# Side-chain recognition between a minibinder and ribosomal protein uL30

The target was uL30, a protein of the large ribosomal subunit, from Thermoplasma volcanium. Its binding site spanned helices bearing both acidic and nonpolar side chains, together with neighbouring loops.

Target sequence: MLAVIRIRGRTGIKQDIEDTAHLLRLNRINHLVLLQEDAVTKGMLQKVKDYVTWGEIDVDTLEVLLKNRCLFKGRRKLTEEELKDVTGFGSYRDLAKALVDGKIKFSEINDVVPVIRLNPPYKGYEAIKTSYRNGGSAGYRGKDINNLIRRMIIPGVDLNGQREN

Starting sequence of the 69-residue minibinder: SSEAWLPLYLQIYRKLKANAGASREQHIQWAREAARERGIELSEATIRAFADKNMSVIRWQRAEALGLQ

Here is the predicted structure of the unmutated complex.
């Protein structure tokens, strides 16, 4: 499962790139979407590569992300009891496992808000106009996406230092 | 190939965005026509799925812009 974060705004953006970002529901900086990796998604990510960063989210990061930032209809956080009623999963960890395993699509979960709103990362992005492979922020970062996400869940907090092994 | 599908998605997306009041069946017909114009062979189920996905995206964007969620 890929997590994709928009890192740049609309200034100077070409129409095709903006429309592709909108097709991904990435309308604002610091918004995150969860996508299954397929040929269509790869093509869209290549088109928007200078405006987003992405990589493979793990179960531990996804659980923390969903618990803290995932909203449902009415912009409500669900308790795990409510989550079971709405989604059929008894915990956010079980939901995260099913998503990473590709058993369900995030945007198709009943009542889910299909975009996760994040805070600006603690200590900022590396450099939003330079690719990740060249020391910046843009494009594919593989599993390093998990470290970035953990700097964006709680305002001004880096959750990477709180993970156990 | 994956690169051939993006122009189809963009064509359908733009058509639906310009005609958001149109019926579901009109959107499906536009998706069918767009695939034919591009020489992309898709099943009826896949064409309907493309149209429904784009309608869902456009409805989300409109609700977000209006603050309706």
């Amino acid at each position: 499962m890929l997590a994709v974060i928009r890192i740049r705004g609309r200034t100077g953006i070409k129409q095709d790139i903006e429309d592709t970002a909108h097709l991904l529901r990435l309308n604002r900086i610091n918004h995150l979407v969860l996508l299954q990796e397929d040929a269509v998604t790869k093509g869209m990510l290549q088109k928007v590569k200078d405006y987003v960063t992405w990589g493979e989210i793990d179960v531990d990061t996804l659980e923390v992300l969903l618990k803290n930032r995932c909203l449902f209809k009415g912009r409500r956080k669900l308790t795990e009891e409510e989550l079971k009623d709405v989604t059929g999963f008894g915990s956010y960890r079980d939901l995260a496992k099913a998503l990473v395993d590709g058993k369900i699509k995030f945007s198709e979960i009943n009542d889910v808000v299909p975009v996760i709103r994040l805070n600006p990362p603690y200590k900022g992005y590396e450099a939003i106009k330079t690719s990740y492979r060249n020391g910046g922020s843009a494009g594919y970062r593989g599993k390093d996406i998990n470290n970035l996400i953990r700097r964006m869940i709680i305002p001004g907090v880096d959750l990477n230092g709180q993970r156990e092994n | 190939s994956s690169e051939a599908w993006l122009p189809l998605y963009l064509q359908i997306y733009r058509k639906l965005k310009a005609n958001a009041g149109a019926s579901r069946e009109q959107h499906i017909q536009w998706a069918r026509e767009a695939a034919r114009e591009r020489g992309i062979e898709l099943s009826e189920a896949t064409i309907r799925a493309f149209a429904d996905k784009n309608m869902s995206v456009i409805r989300w964007q409109r609700a977000e812009a209006l603050g309706l969620q």

The binder's first helix lay against target residues including Asp16, Asp19, Leu23 and Val40, while its third helix met the target's His22, Arg25, Asn27 and the loop around Pro114. All structures and binding effects described here were computed, not measured. Each mutant was made from the best design so far and compared with it.

## The acidic patch and the His22 edge

Swapping binder leucine 10 to tyrosine gave a mutant predicted to bind more weakly. Leu10, in the first helix, had rested against the target's Asp16 and Asp19. The mutant could not be placed reliably, so crowding by the larger ring was only a possible cause. Leucine stayed.

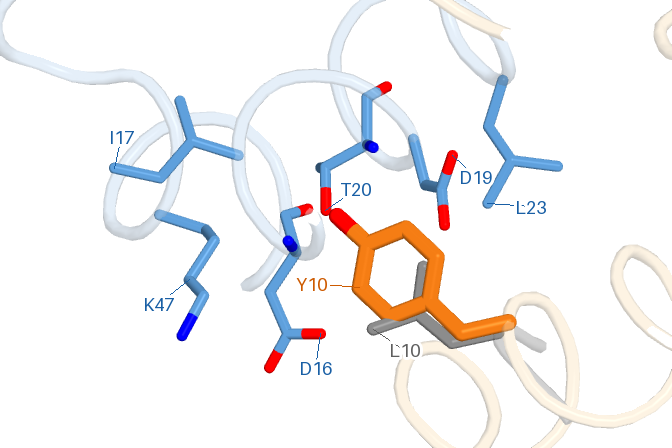
Leucine 10 to tyrosine, overlaid on the earlier design's pose, with the old side chain gray, the new one orange and target residues, including Asp16, Asp19 and Thr20, blue. These views use one predicted model apiece and draw its polar contacts as dashes; some don't hold up in repeat predictions, and the text doesn't count them.

Changing binder tyrosine 13 to isoleucine also weakened predicted binding and was dropped. The ring had covered target Asp19 and Leu23, a span that a shorter, branched side chain might not match, although no dependable pose emerged to show this.

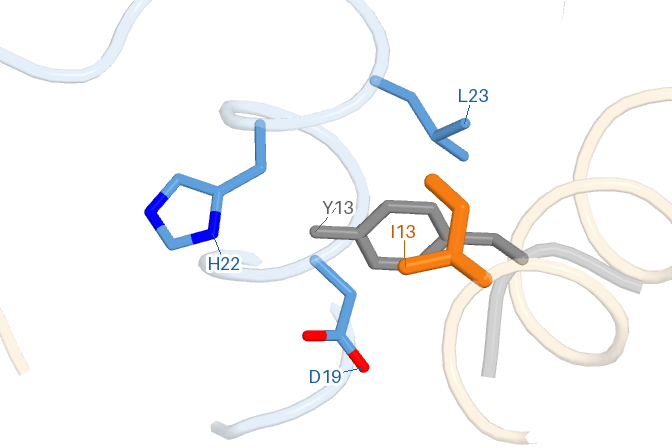
Tyrosine 13 to isoleucine, overlaid on the earlier pose beside target Asp19, His22 and Leu23.

With glutamine 61 changed to asparagine in its third helix, the binder was predicted to bind more tightly. Glutamine had leaned on target His22 and hydrogen-bonded to its backbone. Asparagine gave up the packing, kept the backbone bond and also bonded to target Asn27. The shorter amide apparently suited the spacing of these partners, and it was carried forward.

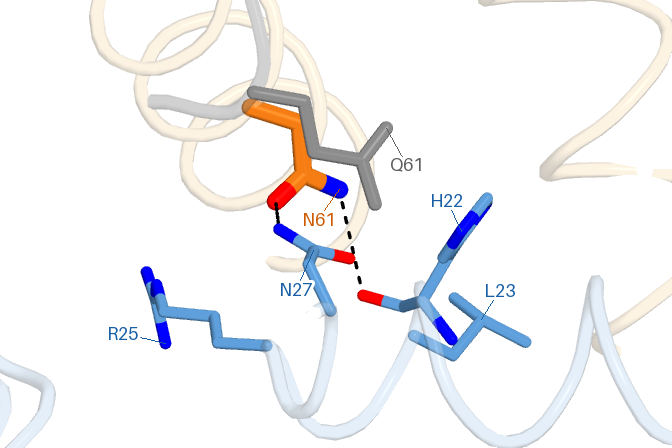
Glutamine 61 to asparagine, with target His22, Leu23, Arg25 and Asn27.

The swap of binder leucine 10 to histidine led to weaker predicted binding. Histidine touched target Asp16 and hydrogen-bonded to its backbone and to Thr20, but the packing against Asp19 disappeared, as did the salt bridge from binder Arg14 to Asp16. The new bonds seemingly did not repay those losses, and leucine was retained.

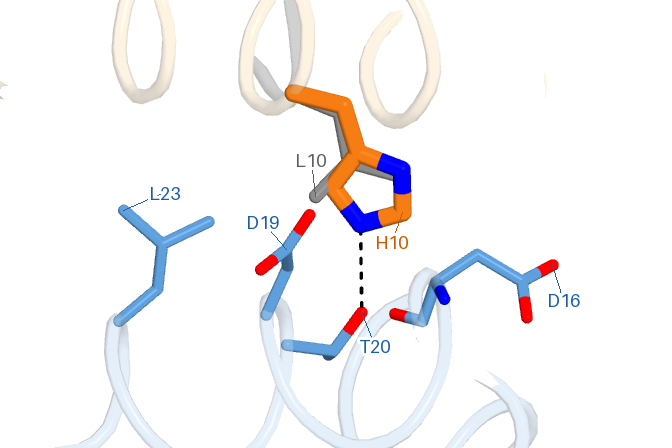
Leucine 10 to histidine, with target Asp16, Asp19, Thr20 and Leu23.

When binder asparagine 61 went to leucine, the mutant was predicted to bind far more weakly. Its position on the target was uncertain. Leucine is close to asparagine in size, but its side chain cannot hydrogen-bond to target His22 or Asn27, a plausible reason for the loss. Asn61 remained.

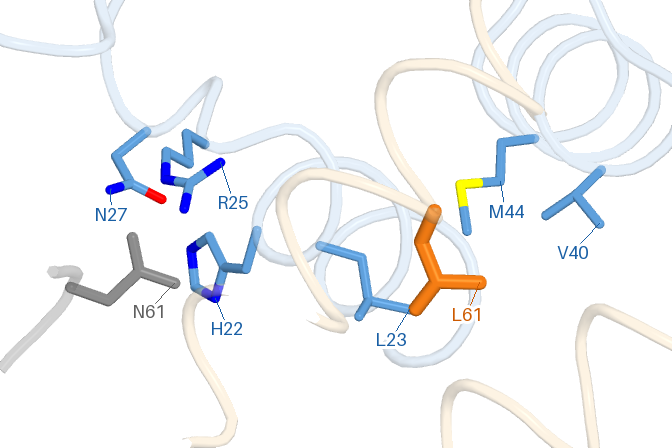
Asparagine 61 to leucine, overlaid on the earlier pose with target residues including His22, Arg25 and Asn27.

## The surface around Val40 and Leu23

Tighter binding was predicted for the swap of tryptophan 5 to methionine, near the start of the binder's first helix. Both side chains lay against target Val40, but in the mutant, binder Tyr9 also reached target Leu23. Flexible methionine may have let the helix settle more closely than the rigid indole had allowed. Met5 was kept.

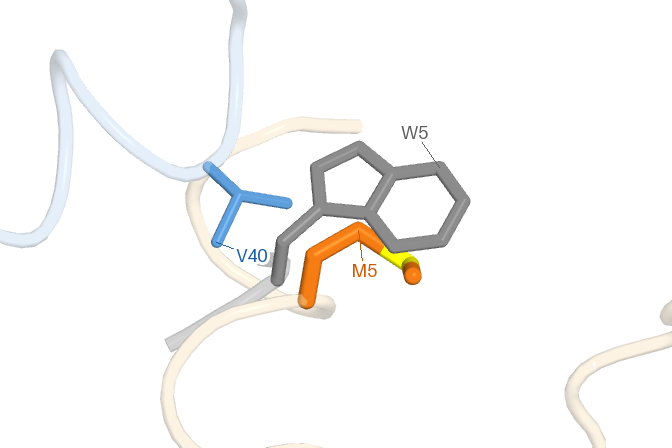
Tryptophan 5 to methionine, with target Val40.

A mutant combining binder tyrosine 13 to tryptophan with lysine 17 to arginine was predicted to bind far more weakly. Trp13 still covered target Asp19 and Leu23 and added His22, while Arg17 formed a salt bridge with Asp19 where lysine had made no lasting contact. These apparent gains did not explain the result, and neither swap could be blamed alone. Both were discarded.

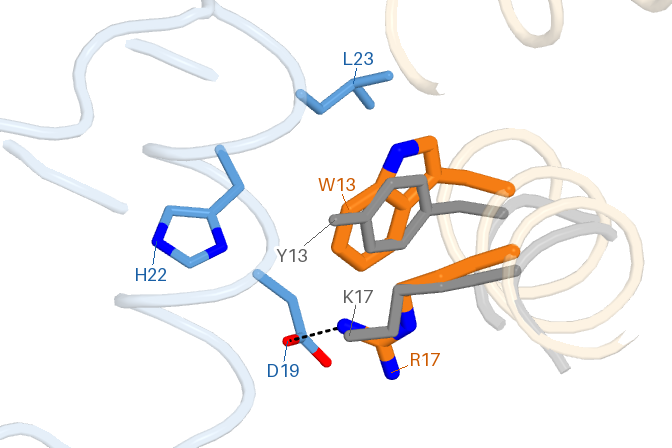
Tyrosine 13 to tryptophan and lysine 17 to arginine, with target Asp19, His22 and Leu23.

Alanine 49 to arginine and asparagine 54 to isoleucine, made together in the third helix, gave a binder predicted to bind more tightly. Position 49 had no persistent target contact in either form. Asn54 had only grazed target Leu23, whereas isoleucine packed against it. That nonpolar pairing offered a reasonable explanation, though the swaps were not tested separately. Both entered the best design so far.

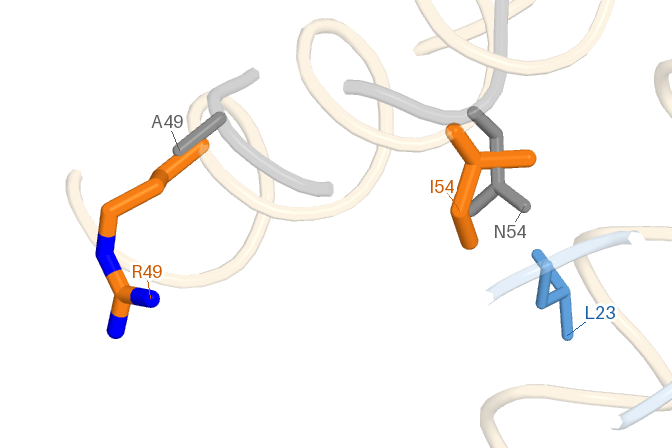
Asparagine 54 to isoleucine and alanine 49 to arginine, with target Leu23.

## From the Asn27 loop to Leu23

Predicted binding was essentially unchanged by swapping binder glutamate 64 to tyrosine. The glutamate's hydrogen bond to target Asn27 gave way to ring packing against Asn27, Arg28, His31 and Arg117, and the backbone of binder Gln69 gained a hydrogen bond to Arg117. The broader contact may simply have balanced the lost bond. Glu64 stayed.

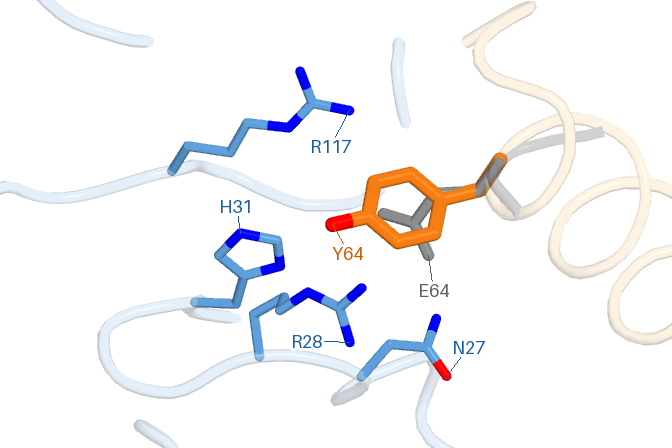
Glutamate 64 to tyrosine, with target Asn27, Arg28, His31 and Arg117.

Changing tyrosine 13 to valine left the binder predicted to bind far more weakly. Valine still touched target Leu23 but no longer reached Asp19. Elsewhere, binder Arg14 lost its salt bridge to target Asp16, and binder Ile54 came away from Leu23. The tyrosine, which was retained, therefore seemed to support neighbouring contacts as well as its own.

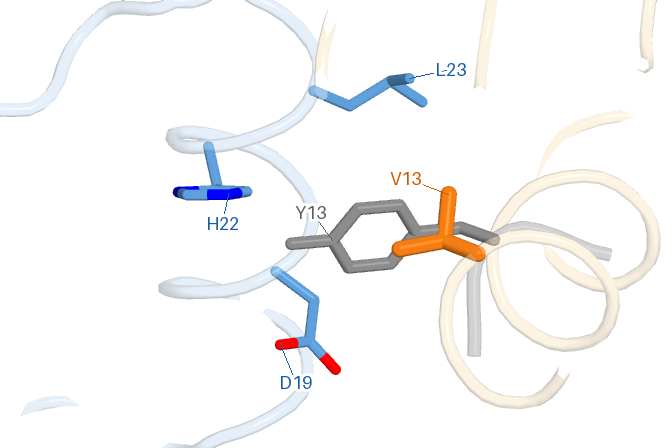
Tyrosine 13 to valine, with target Asp19, His22 and Leu23.

For binder valine 57 to leucine, the prediction was again much weaker binding. Either residue sat against target Leu23 and Arg25, but the surroundings rearranged. Binder Tyr13 and the backbones of Glu64 and Gln69 gained hydrogen bonds to target His22, Arg28 and Arg117, respectively. Meanwhile, binder Tyr9 and Ile54 lost contact with Leu23, and binder Ser56 lost its bond to Arg25. The longer side chain may have wedged apart a close fit, and it was not kept.

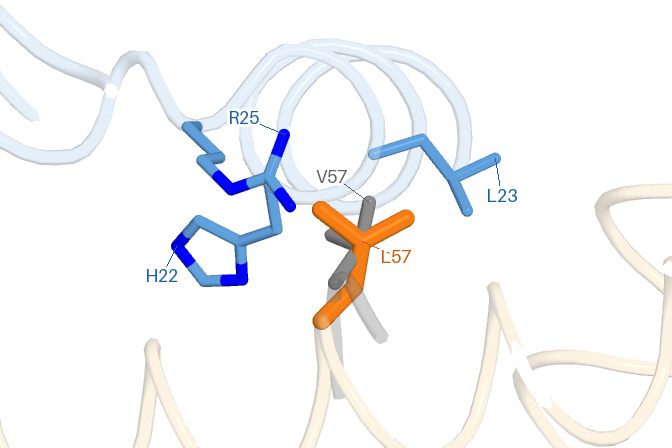
Valine 57 to leucine, with target His22, Leu23 and Arg25.

## The helical face around Thr20 and its flanks

The binder was predicted to bind more tightly when leucine 6 to tyrosine, phenylalanine 50 to tryptophan and tryptophan 60 to tyrosine were combined. Leu6 had contacted target Met44 and Lys47. Tyrosine kept these, extended over Gly43 and Thr20, and hydrogen-bonded to Thr20. Glycine, having no side chain, can leave room for a ring on a helix surface. Trp50 rested on target Val40, which phenylalanine had only brushed, while Tyr60 held target Arg25, Pro114 and Val115 but gave up Val113.

Nearby, binder Met5 moved from target Val40 to Ala39, binder Tyr9 left target Met44, and binder Leu10 left target Asp19. Fuller aromatic coverage of the helices may have outweighed the losses, but no single swap could take the credit. All three were carried forward.

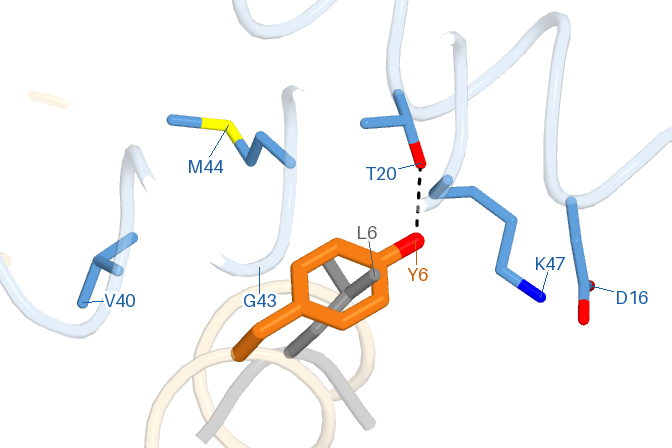
Leucine 6 to tyrosine, with target residues including Thr20, Gly43, Met44 and Lys47.

Swapping binder arginine 14 to methionine produced a mutant predicted to bind far more weakly. Arginine had formed salt bridges with target Asp16 and Asp19, whereas neutral methionine scarcely reached Asp19. A new contact between binder Ser2 and target Ala39 was probably small compensation for leaving the acidic patch without its positive partner. Arg14 was retained.

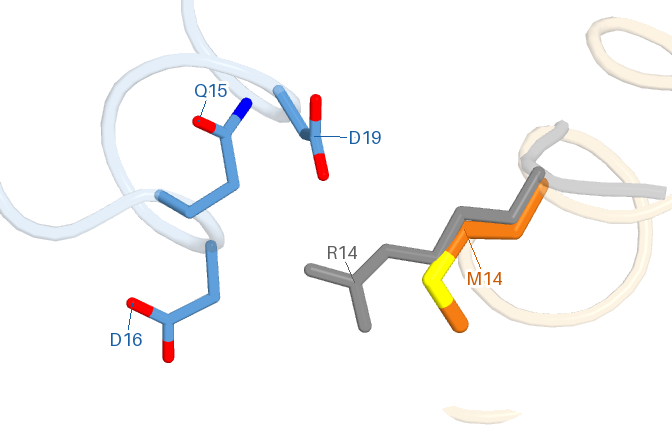
Arginine 14 to methionine, with target Gln15, Asp16 and Asp19.

After tyrosine 6 was changed to phenylalanine, the binder was predicted to bind about as tightly as before. Removing the hydroxyl eliminated the hydrogen bond to target Thr20, but the ring still lay across Thr20, Gly43, Met44 and Lys47. This suggested that packing mattered more here than the bond. The best design so far kept Tyr6.

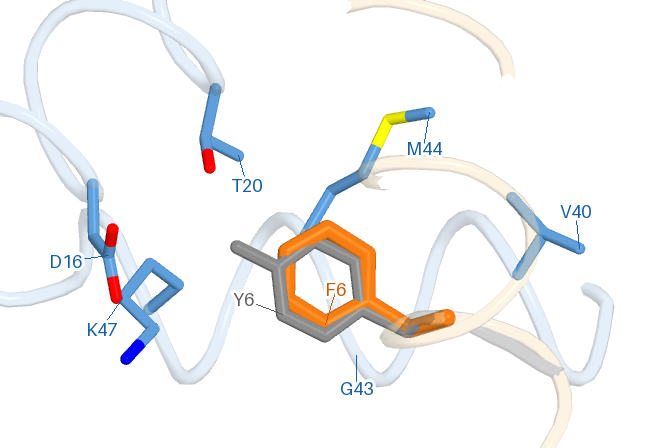
Tyrosine 6 to phenylalanine, with target residues including Thr20, Gly43, Met44 and Lys47.

Much weaker binding was predicted when the binder carried tyrosine 6 to asparagine, tyrosine 13 to leucine and tyrosine 60 to isoleucine. The rings had covered the target around Gly43, Leu23 and Pro114, respectively. Losing so much aromatic surface was a likely cause, but the mutant had no trustworthy placement and the effects could not be separated. None of the swaps was adopted.

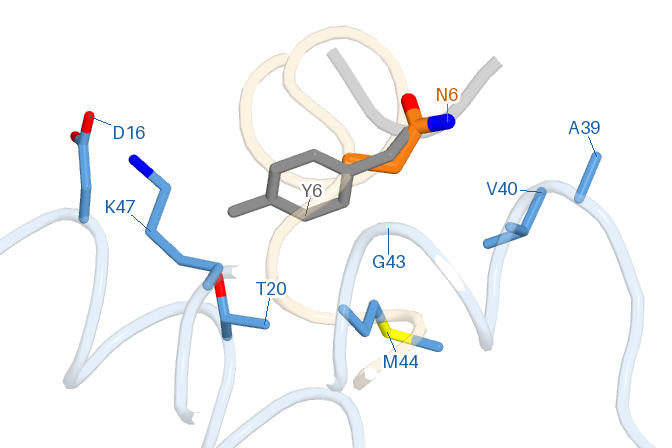
Tyrosine 6 to asparagine, overlaid on the earlier pose with target residues including Thr20, Gly43, Met44 and Lys47.

## The outer loops and the third helix

Together, arginine 36 to alanine in the binder's second helix and arginine 48 to glutamate and lysine 53 to glutamate in its third left predicted binding about the same. None of the original residues had held a steady contact, and positions 36 and 48 still made none. Glu53 formed a salt bridge with target Lys105 but also approached target Glu108, so attraction and repulsion may have cancelled. Binder Tyr9 also regained target Met44. The swaps were set aside.

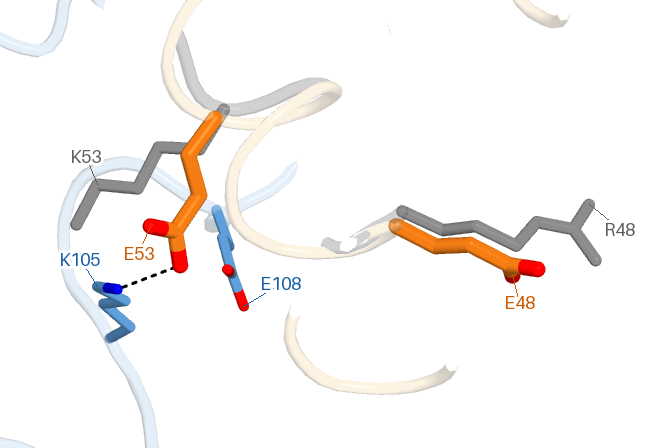
Lysine 53 to glutamate and arginine 48 to glutamate, with target Lys105 and Glu108.

Pairing binder valine 57 to tyrosine with glutamine 69 to tryptophan gave a mutant predicted to bind far more weakly. Tyr57 still met target Leu23 and Arg25. At the binder's tail, where glutamine had skimmed target Arg75, Trp69 made a backbone hydrogen bond to it and lay against Val113 and Pro114. Binder Ser2 and Tyr9 also picked up target Ala39 and Met44, respectively. These contacts did not account for the decline. Excess bulk at position 57 would fit the earlier leucine result, but that swap was not isolated here. Neither was kept.

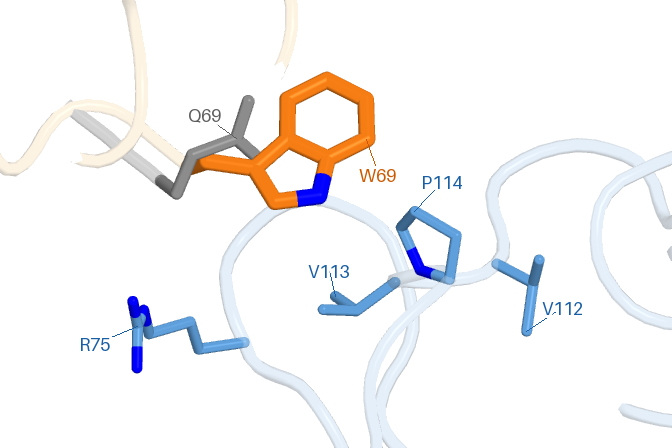
Glutamine 69 to tryptophan, with target Arg75, Val112, Val113 and Pro114.

## The whole interface

The best design overall was predicted to bind far more tightly than the start, with a confidently modelled interface. It carried the new residues Met5, Tyr6, Arg49, Trp50, Ile54, Tyr60 and Asn61.

Final sequence: SSEAMYPLYLQIYRKLKANAGASREQHIQWAREAARERGIELSEATIRRWADKIMSVIRYNRAEALGLQ

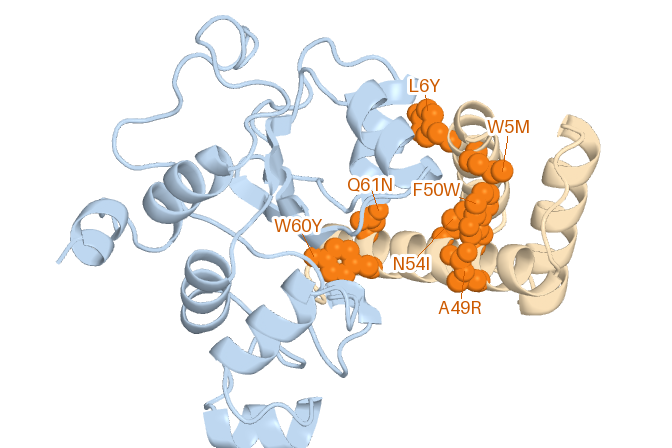
The final complex, with the target pale blue, the binder pale orange and side chains that differ from the start shown as orange spheres.

On the binder's first helix, the predictions favored a positive Arg14 facing target Asp16 and Asp19, and Tyr13 spanning target Asp19 and Leu23. Either tyrosine or phenylalanine served at position 6, over target Gly43. Methionine was preferred to tryptophan at position 5, and leucine to tyrosine or histidine at position 10.

On the third helix, they favored compact Val57 against target Leu23 and Arg25, and the short amide of Asn61 linking target His22 and Asn27. Nonpolar Ile54 and aromatic Trp50 and Tyr60 had support only as parts of combined swaps, as did Arg49, which ended up near the like charge of target Lys105.

The predictions argued against removing the binder's charge at position 14, shrinking the side chain at 13, enlarging it at 57 or making 61 nonpolar. Extra contacts around the rim brought no predicted gain, so matching size and polarity at the centre of the site appeared to matter more than enlarging the contact surface.